Scientist: How does a nanobody grip a surface where a helix rich in glutamates runs beside a strand bearing greasy side chains? Charged groups give up their water reluctantly, while nonpolar ones favor close cover. That is the problem posed by barstar, the barnase inhibitor, here from Auraticoccus.

The target sequence is: MSDPASLLEGTDRAAVVRALGAPQEVAEELALVGWTVAWLPPVTDLDAFYAALGEVLGRRHLGANLDALWDVLGDLTAPTVLLWPGWDELAVADPRGTARLLRVLEQRAADPGLAPVATVLL

The starting nanobody is: QVQLVESGGGLVQAGGSLRLSCAASGFTDMRLVVHWYRQAPGKEREWVAAITIRGGRTHYADSVKGRFTISRDNAKNTVYLQMNSLKPEDTAVYYCNVQAISRTGLLEEYWGQGTQVTVSA

Backbone model:
């Protein structure tokens, strides 16, 4: 139900939201309103997630753990949206790992003292 | 090969107008979102306006709404920023930025060299 366009106007806190739509169209829409878009691929294990995240964020030595995730998200200085088509492939393969990962993303999104970070799940 | 060429900057009195151009070529099979940013001396770079090339949809920062208009001419691969009712506060180097979205989902970003706009009182 949530429209990814709600992130576009800055009227709500940055969040983790589910959306529908073609990933290219969603990316274009987010870029149009000033988000830096970090496009994550579908992955089936946590090591692949961290490798992909490191590549997209330009962090060659990103550790494959939640502390490293927290740190890299805290280092972001521009409004950033993680666009993640196919996120459910990891959720099916590792439900507990996915739940912990998403909780960290939600906690980061809720921090008003840092640059906005959002996640759009497709 | 990708090329971004900016033009149209200059000196103008307050209340005047300028039209900036960003010619963007070398993007095959990509969706483009073209932005204008600006940076005044001693300040952080600030987003100004954006346009989608495919659909012509636009978005503006509050500080320029009603005064600036972003547009495109797809036959010329060029995006324009029409700046009306200029104020001294609009003085800055203006940068064209292109975000290119491929069919495979890759997002690449390109910056122009910048063009100076100076608005005198």
């Amino acid at each position: 139900m949530s429209d990814p366009a709600s992130l576009l106007e800055g009227t709500d806190r940055a969040a983790v939201v589910r959306a529908l739509g073609a990933p290219q169209e969603v990316a274009e829409e987010l870029a149009l309103v000033g988000w830096t878009v970090a496009w994550l691929p579908p992955v089936t294990d946590l090591d692949a997630f961290y490798a992909a995240l490191g590549e997209v964020l330009g962090r060659r030595h990103l550790g494959a753990n939640l502390d490293a995730l927290w740190d890299v998200l805290g280092d972001l200085t521009a409004p950033t949206v993680l666009l993640w088509p196919g996120w459910d492939e990891l959720a099916v393969a590792d439900p507990r790992g996915t739940a912990r990962l998403l909780r960290v993303l939600e906690q980061r999104a809720a921090d008003p003292g840092l640059a906005p970070v959002a996640t759009v799940l497709l | 090969q990708v090329q971004l060429v900016e033009s149209g900057g200059g000196l103008v009195q307050a209340g005047g107008s300028l039209r900036l151009s960003c010619a963007a070529s070398g993007f095959t099979d990509m969706r483009l979102v073209v932005h204008w940013y600006r940076q005044a001396p001693g300040k952080e770079r600030e987003w100004v306006a954006a346009i989608t090339i495919r659909g012509g949809r636009t978005h503006y920062a509050d500080s320029v709404k009603g005064r600036f208009t972003i547009s495109r001419d797809n036959a010329k691969n060029t995006v324009y920023l029409q700046m009306n009712s200029l104020k001294p506060e609009d003085t800055a180097v203006y940068y064209c930025n292109v975000q290119a979205i491929s069919r495979t989902g890759l997002l690449e970003e390109y910056w122009g060299q910048g063009t100076q706009v100076t608005v005198s009182a």

Colleague: Residues are numbered sequentially along each chain, not by an antibody scheme. All the structures and outcomes here come from computation, not from measurement. Each trial is compared with the reference, meaning the best design so far.

At the start, the binder's Arg31 in CDR1 forms salt bridges with target Glu25 and Glu28. In CDR2, Thr52 lies against target Glu28 and Leu32, and in CDR3, Leu107 rests on target Val37.

Scientist: What does Arg103→Ile in CDR3 do?

Colleague: Predicted affinity decreases sharply. The arginine only grazes target Gln24, yet with isoleucine the complex cannot be modelled with confidence. So light a contact does not explain the loss, and the starting design remains the reference.

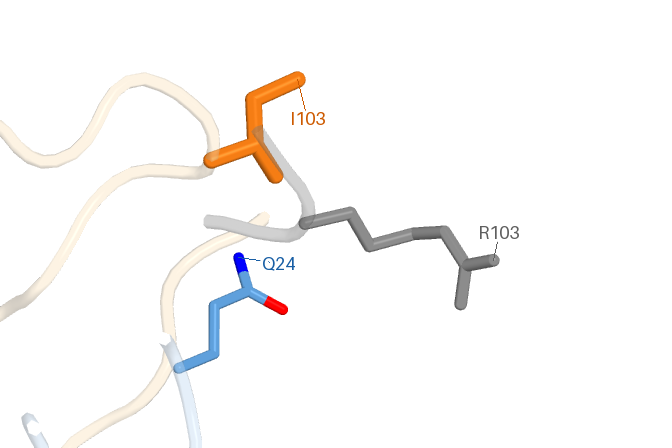
Arg103→Ile near target Gln24, with the old side chain gray, the new one orange and target residues blue. These views use one predicted model apiece and draw its polar contacts as dashes; a bond that most other predictions lack is treated as absent in the text.

Scientist: And Met30→Gly/Arg54→Gly, in CDR1 and CDR2?

Colleague: The modelled interface improves greatly, and this becomes the reference. Position 30 has no lasting target contact before or after. Arg54 merely brushes target Glu28, whereas Gly54 hydrogen-bonds to it through the backbone.

The pose also shifts. Binder Arg31 gives up its salt bridge with Glu28 and its packing on Gln24 and Glu28, gaining a backbone hydrogen bond to Gln24, while binder Leu32 settles against target Gln24 and Ala27. Glycine may let the loops approach the helix more closely, but neither replacement can take the credit alone.

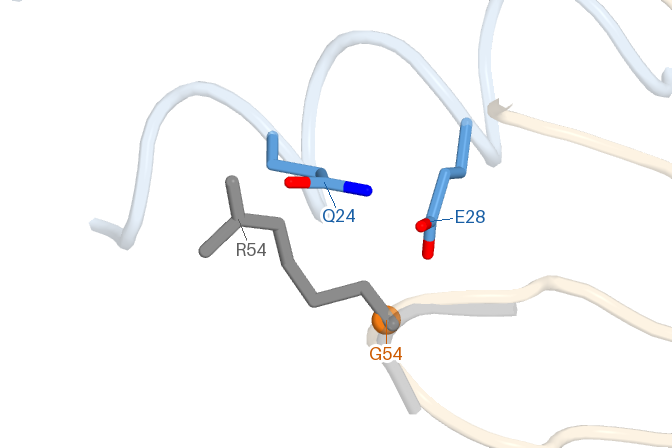
Arg54→Gly with target Gln24 and Glu28, the old binder laid onto the new pose.

Scientist: How does Leu32→Lys/Thr104→Leu compare?

Colleague: It is expected to be a far weaker binder. In the reference, binder Leu32 in CDR1 covers target Gln24, Ala27 and Glu28, and Thr104 in CDR3 sits against target Glu55. The variant has no reliable pose. Lysine may put a charge where nonpolar packing is needed, or leucine may crowd the glutamate; this pair cannot tell us which.

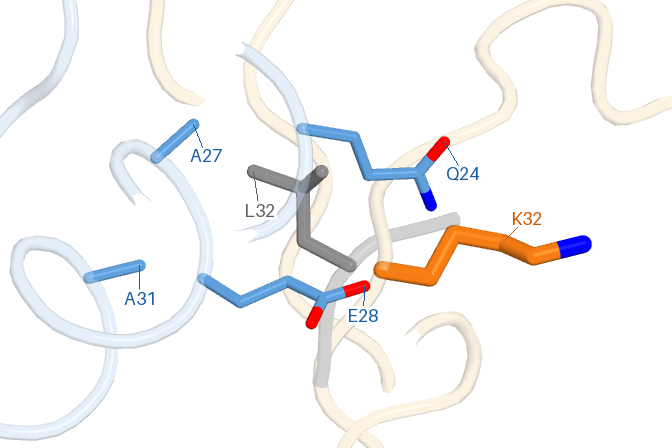
Leu32→Lys with target Gln24, Ala27, Glu28 and Ala31, the variant laid onto the earlier pose.

Scientist: What about Leu106→Glu in CDR3?

Colleague: Computed binding goes down steeply. The leucine nestles against target Ala38 and Val56, and with glutamate no trustworthy arrangement emerges. Those nonpolar side chains offer a carboxylate nothing in return for its lost water, which is the likely cause.

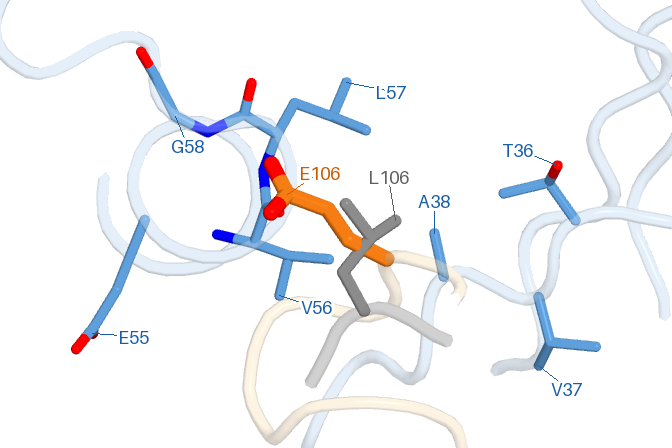
Leu106→Glu with target Ala38, Val56 and their neighbors, the variant laid onto the earlier pose.

Scientist: And next door, Leu107→Met?

Colleague: That is expected to enhance affinity plainly, and it joins the two glycines in the reference. Leu107 touches target Ala31 and Val37 and makes a backbone-to-backbone hydrogen bond with Val37. Methionine keeps all of this and also reaches Thr36, although binder Leu32 loses touch with target Gln24. The longer, unbranched side chain probably lies more easily along the strand.

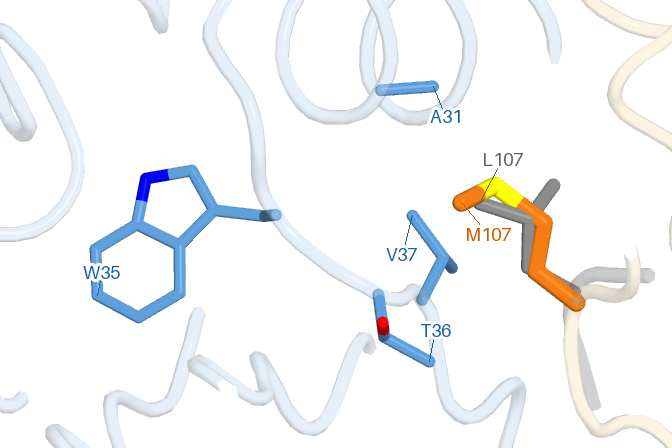
Leu107→Met with target Ala31, Trp35, Thr36 and Val37.

Scientist: What happens with Thr104→Gln/Gly105→Ile, in the same loop?

Colleague: The modelled interface deteriorates badly. In the reference, Thr104 meets target Glu55, and the backbone of Gly105 hydrogen-bonds to that of target Trp39. The variant cannot be placed with any certainty. A branched side chain at 105 could obstruct that close approach, though the glutamine may contribute too.

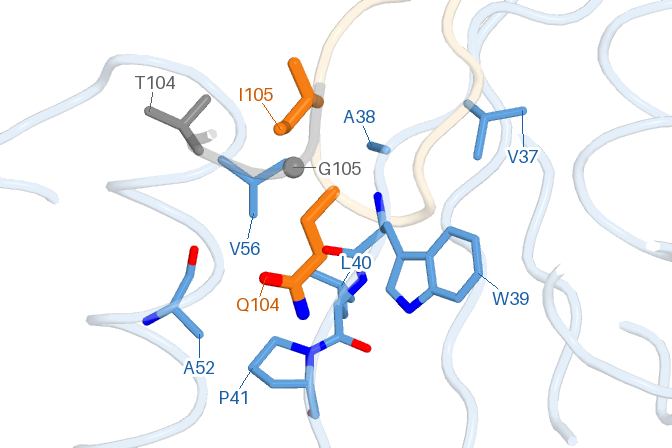
Thr104→Gln/Gly105→Ile with target Val37, Ala38, Trp39 and Val56, the variant laid onto the earlier pose.

Scientist: Back in CDR1, what comes of Val33→Ala?

Colleague: Predicted affinity plainly decreases, so valine stays. It spans target Glu28 and Leu32, while alanine reaches only the leucine. Binder Leu32 and Gln99 pick up contacts with target Ala31, but these apparently do not make up for the lost cover on the helix.

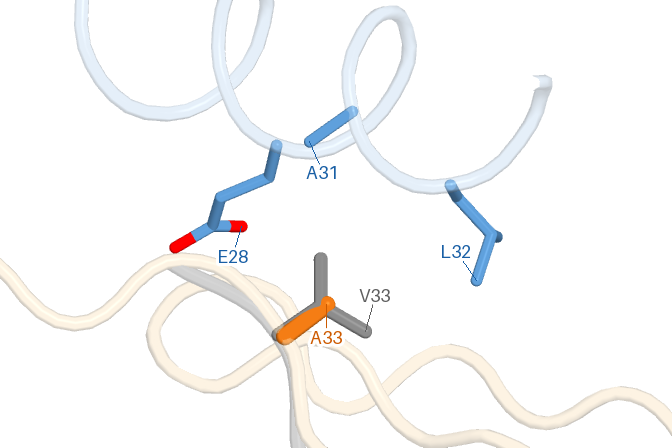
Val33→Ala with target Glu28, Ala31 and Leu32.

Scientist: How does Leu32→Tyr/Thr52→Arg fare?

Colleague: The pair is expected to reduce affinity greatly. In the reference, binder Leu32 lies on target Ala27 and Glu28, and Thr52 also presses against Glu28. With both enlarged, no dependable pose remains. Arginine might seem a natural partner for glutamate, but a salt bridge needs room as well as opposite charges. Crowding is plausible at either position.

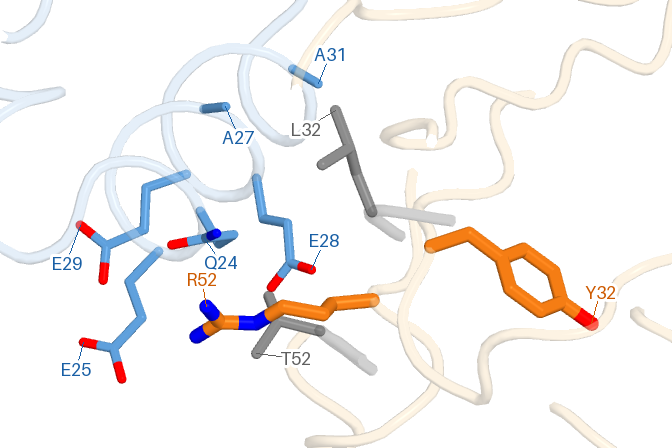
Leu32→Tyr/Thr52→Arg with target Gln24, Ala27, Glu28 and Glu29.

Scientist: And Gly55→Asp/Gly105→Glu, in CDR2 and CDR3?

Colleague: Computed binding goes down a long way. Gly55 makes a backbone hydrogen bond to target Glu28, whereas Asp55 holds no stable contact. Glu105 packs against target Trp39 and still has a backbone hydrogen bond to it, but no longer the backbone-to-backbone pairing of Gly105.

The pose moves as well. Binder Arg31 regains its packing on Gln24 and Glu28 and its salt bridge with Glu28, but loses its backbone bond to Gln24, and binder Leu32 comes away from Ala27 and Glu28. Added negative charge may be unwelcome on this acidic target, as may the loss of either glycine. Notice that the salt bridge is again a feature of the less favored design.

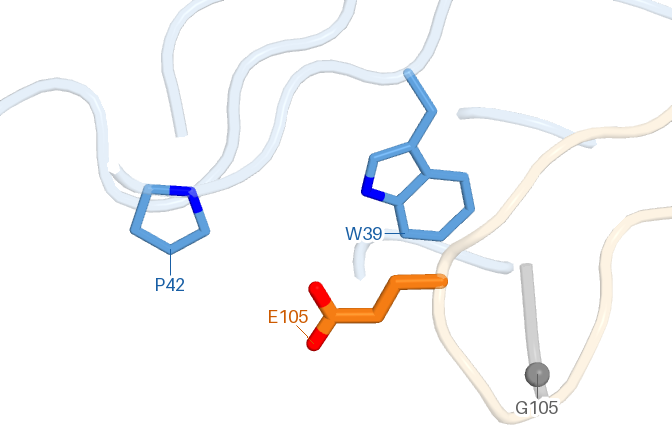
Gly105→Glu with target Trp39 and Pro42, the old binder laid onto the new pose.

Scientist: What does Thr104→Ser do?

Colleague: Predicted affinity is essentially unchanged, and the reference keeps threonine. Both residues lie against target Glu55, which suggests that threonine's extra methyl group adds little.

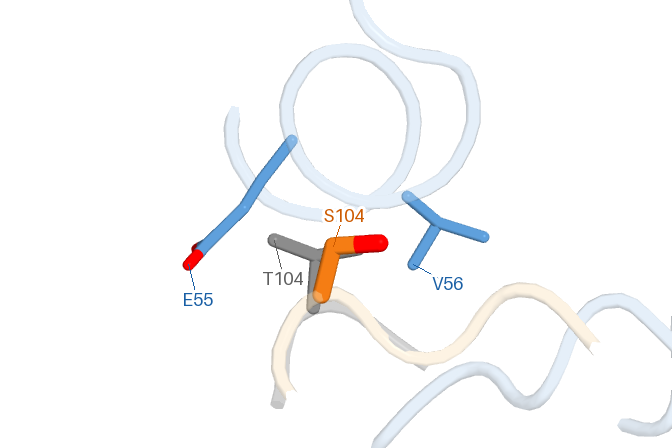
Thr104→Ser with target Glu55 and Val56.

Scientist: And Thr52→Phe?

Colleague: This variant is expected to be a much weaker binder. Threonine fits against target Glu28, but with phenylalanine the binder finds no convincing position. The ring is probably too large for the space beside the helix. Since this replacement stands alone, it shows that position 52 is sensitive in its own right.

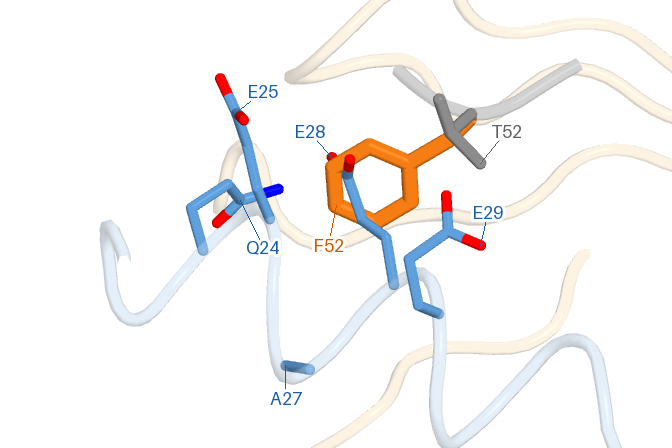
Thr52→Phe with target Glu25, Glu28 and Glu29, the variant laid onto the earlier pose.

Scientist: Further along CDR2, what about Arg57→Pro?

Colleague: Predicted affinity decreases heavily. Arg57 both packs against target Glu29 and forms a salt bridge with it, and the proline variant yields no credible complex. Proline removes the charge and the reach while also constraining the backbone, so the salt bridge may be only part of the explanation.

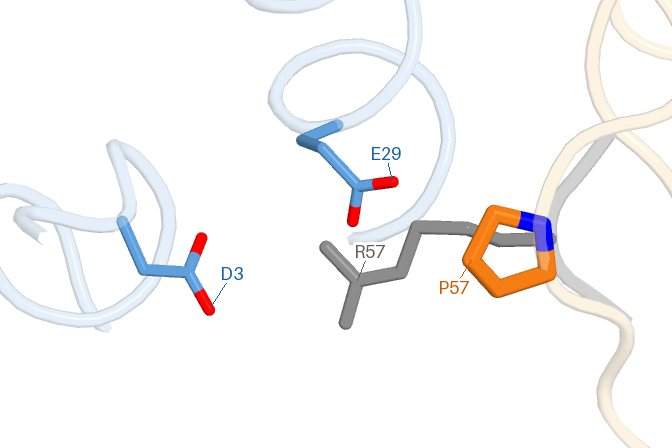
Arg57→Pro with target Asp3 and Glu29, the variant laid onto the earlier pose.

Scientist: How does Leu106→Met turn out?

Colleague: Computed binding stays about level, so leucine is retained. Methionine preserves the contacts with target Ala38 and Val56 and extends to Leu57, with no evident benefit. Taken with the glutamate trial, this suggests that nonpolar character matters more here than exact shape.

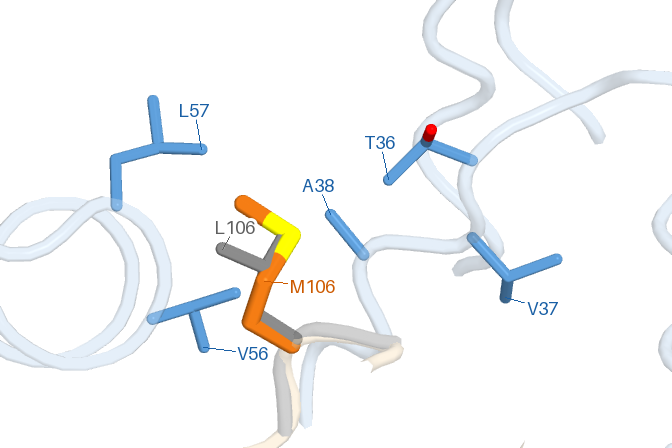
Leu106→Met with target Ala38, Val56 and Leu57.

Scientist: What about Gly105→Asp?

Colleague: The modelled interface deteriorates severely. Glycine pairs its backbone with that of target Trp39, while aspartate leaves the pose unresolved. This isolates position 105, which the isoleucine and glutamate trials did not. Nonpolar and acidic replacements all appear in poorly rated variants, so a need for glycine's small size or backbone freedom fits better than charge alone.

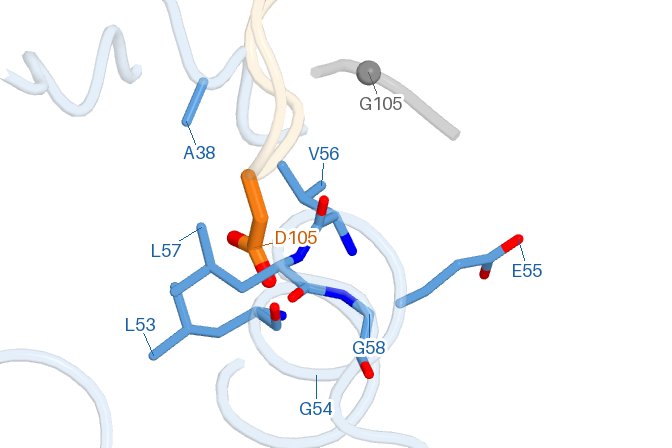
Gly105→Asp with target Ala38, Glu55 and Val56, the variant laid onto the earlier pose.

Scientist: And Thr52→Gly?

Colleague: It is expected to reduce affinity sharply. Glycine has no side chain to take over threonine's contact with target Glu28, and no well-defined complex results. Excess bulk therefore cannot be the whole story at 52. The position seems to need a compact side chain that fills the space, and perhaps steadies the loop.

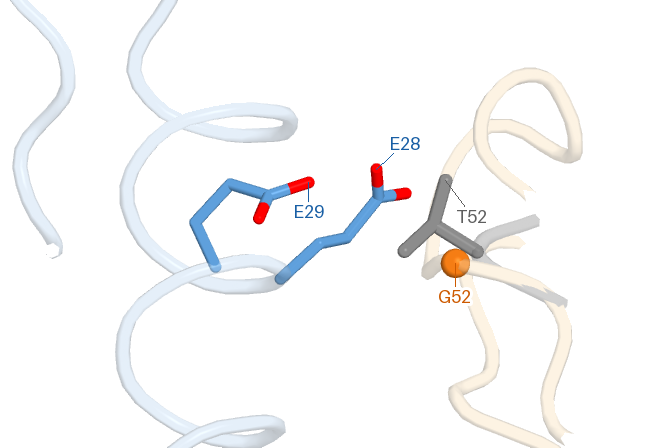
Thr52→Gly with target Glu28 and Glu29, the variant laid onto the earlier pose.

Scientist: Which design comes out best overall?

Colleague: The one carrying Met30→Gly/Arg54→Gly/Leu107→Met. It is expected to be a far stronger binder than the starting nanobody, and its interface is modelled with confidence.

Its sequence is: QVQLVESGGGLVQAGGSLRLSCAASGFTDGRLVVHWYRQAPGKEREWVAAITIGGGRTHYADSVKGRFTISRDNAKNTVYLQMNSLKPEDTAVYYCNVQAISRTGLMEEYWGQGTQVTVSA

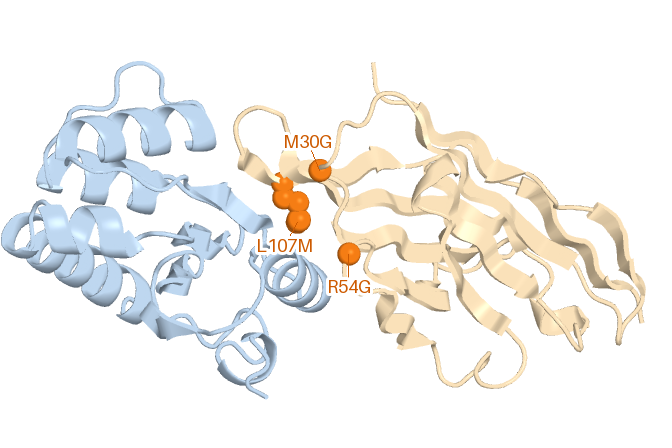
The final complex, with the target pale blue, the binder pale orange and the side chains that differ from the start as orange spheres.

Scientist: So what does this target want from a binder?

Colleague: Along the helix, the predictions favor a close fit around target Glu28. Binder Leu32 and Val33 supply medium-sized nonpolar cover, Thr52 a compact side chain, and Gly54 and Gly55 backbone hydrogen bonds. On either side, the backbone of binder Arg31 bonds to target Gln24, and Arg57 pairs with target Glu29.

Along the strand, they favor backbone pairing from binder Gly105 to target Trp39 and from Met107 to target Val37, with Ile101 packing on both of those target residues. Position 106 suits leucine or methionine, 107 prefers methionine to leucine, and 104 accepts threonine or serine.

They weigh against acidic residues at 105 and 106, shrinking Val33, a bulky or absent side chain at 52, and proline at 57. Even on this acidic surface, the favored design gives up a salt bridge to Glu28 while gaining packing and backbone hydrogen bonds.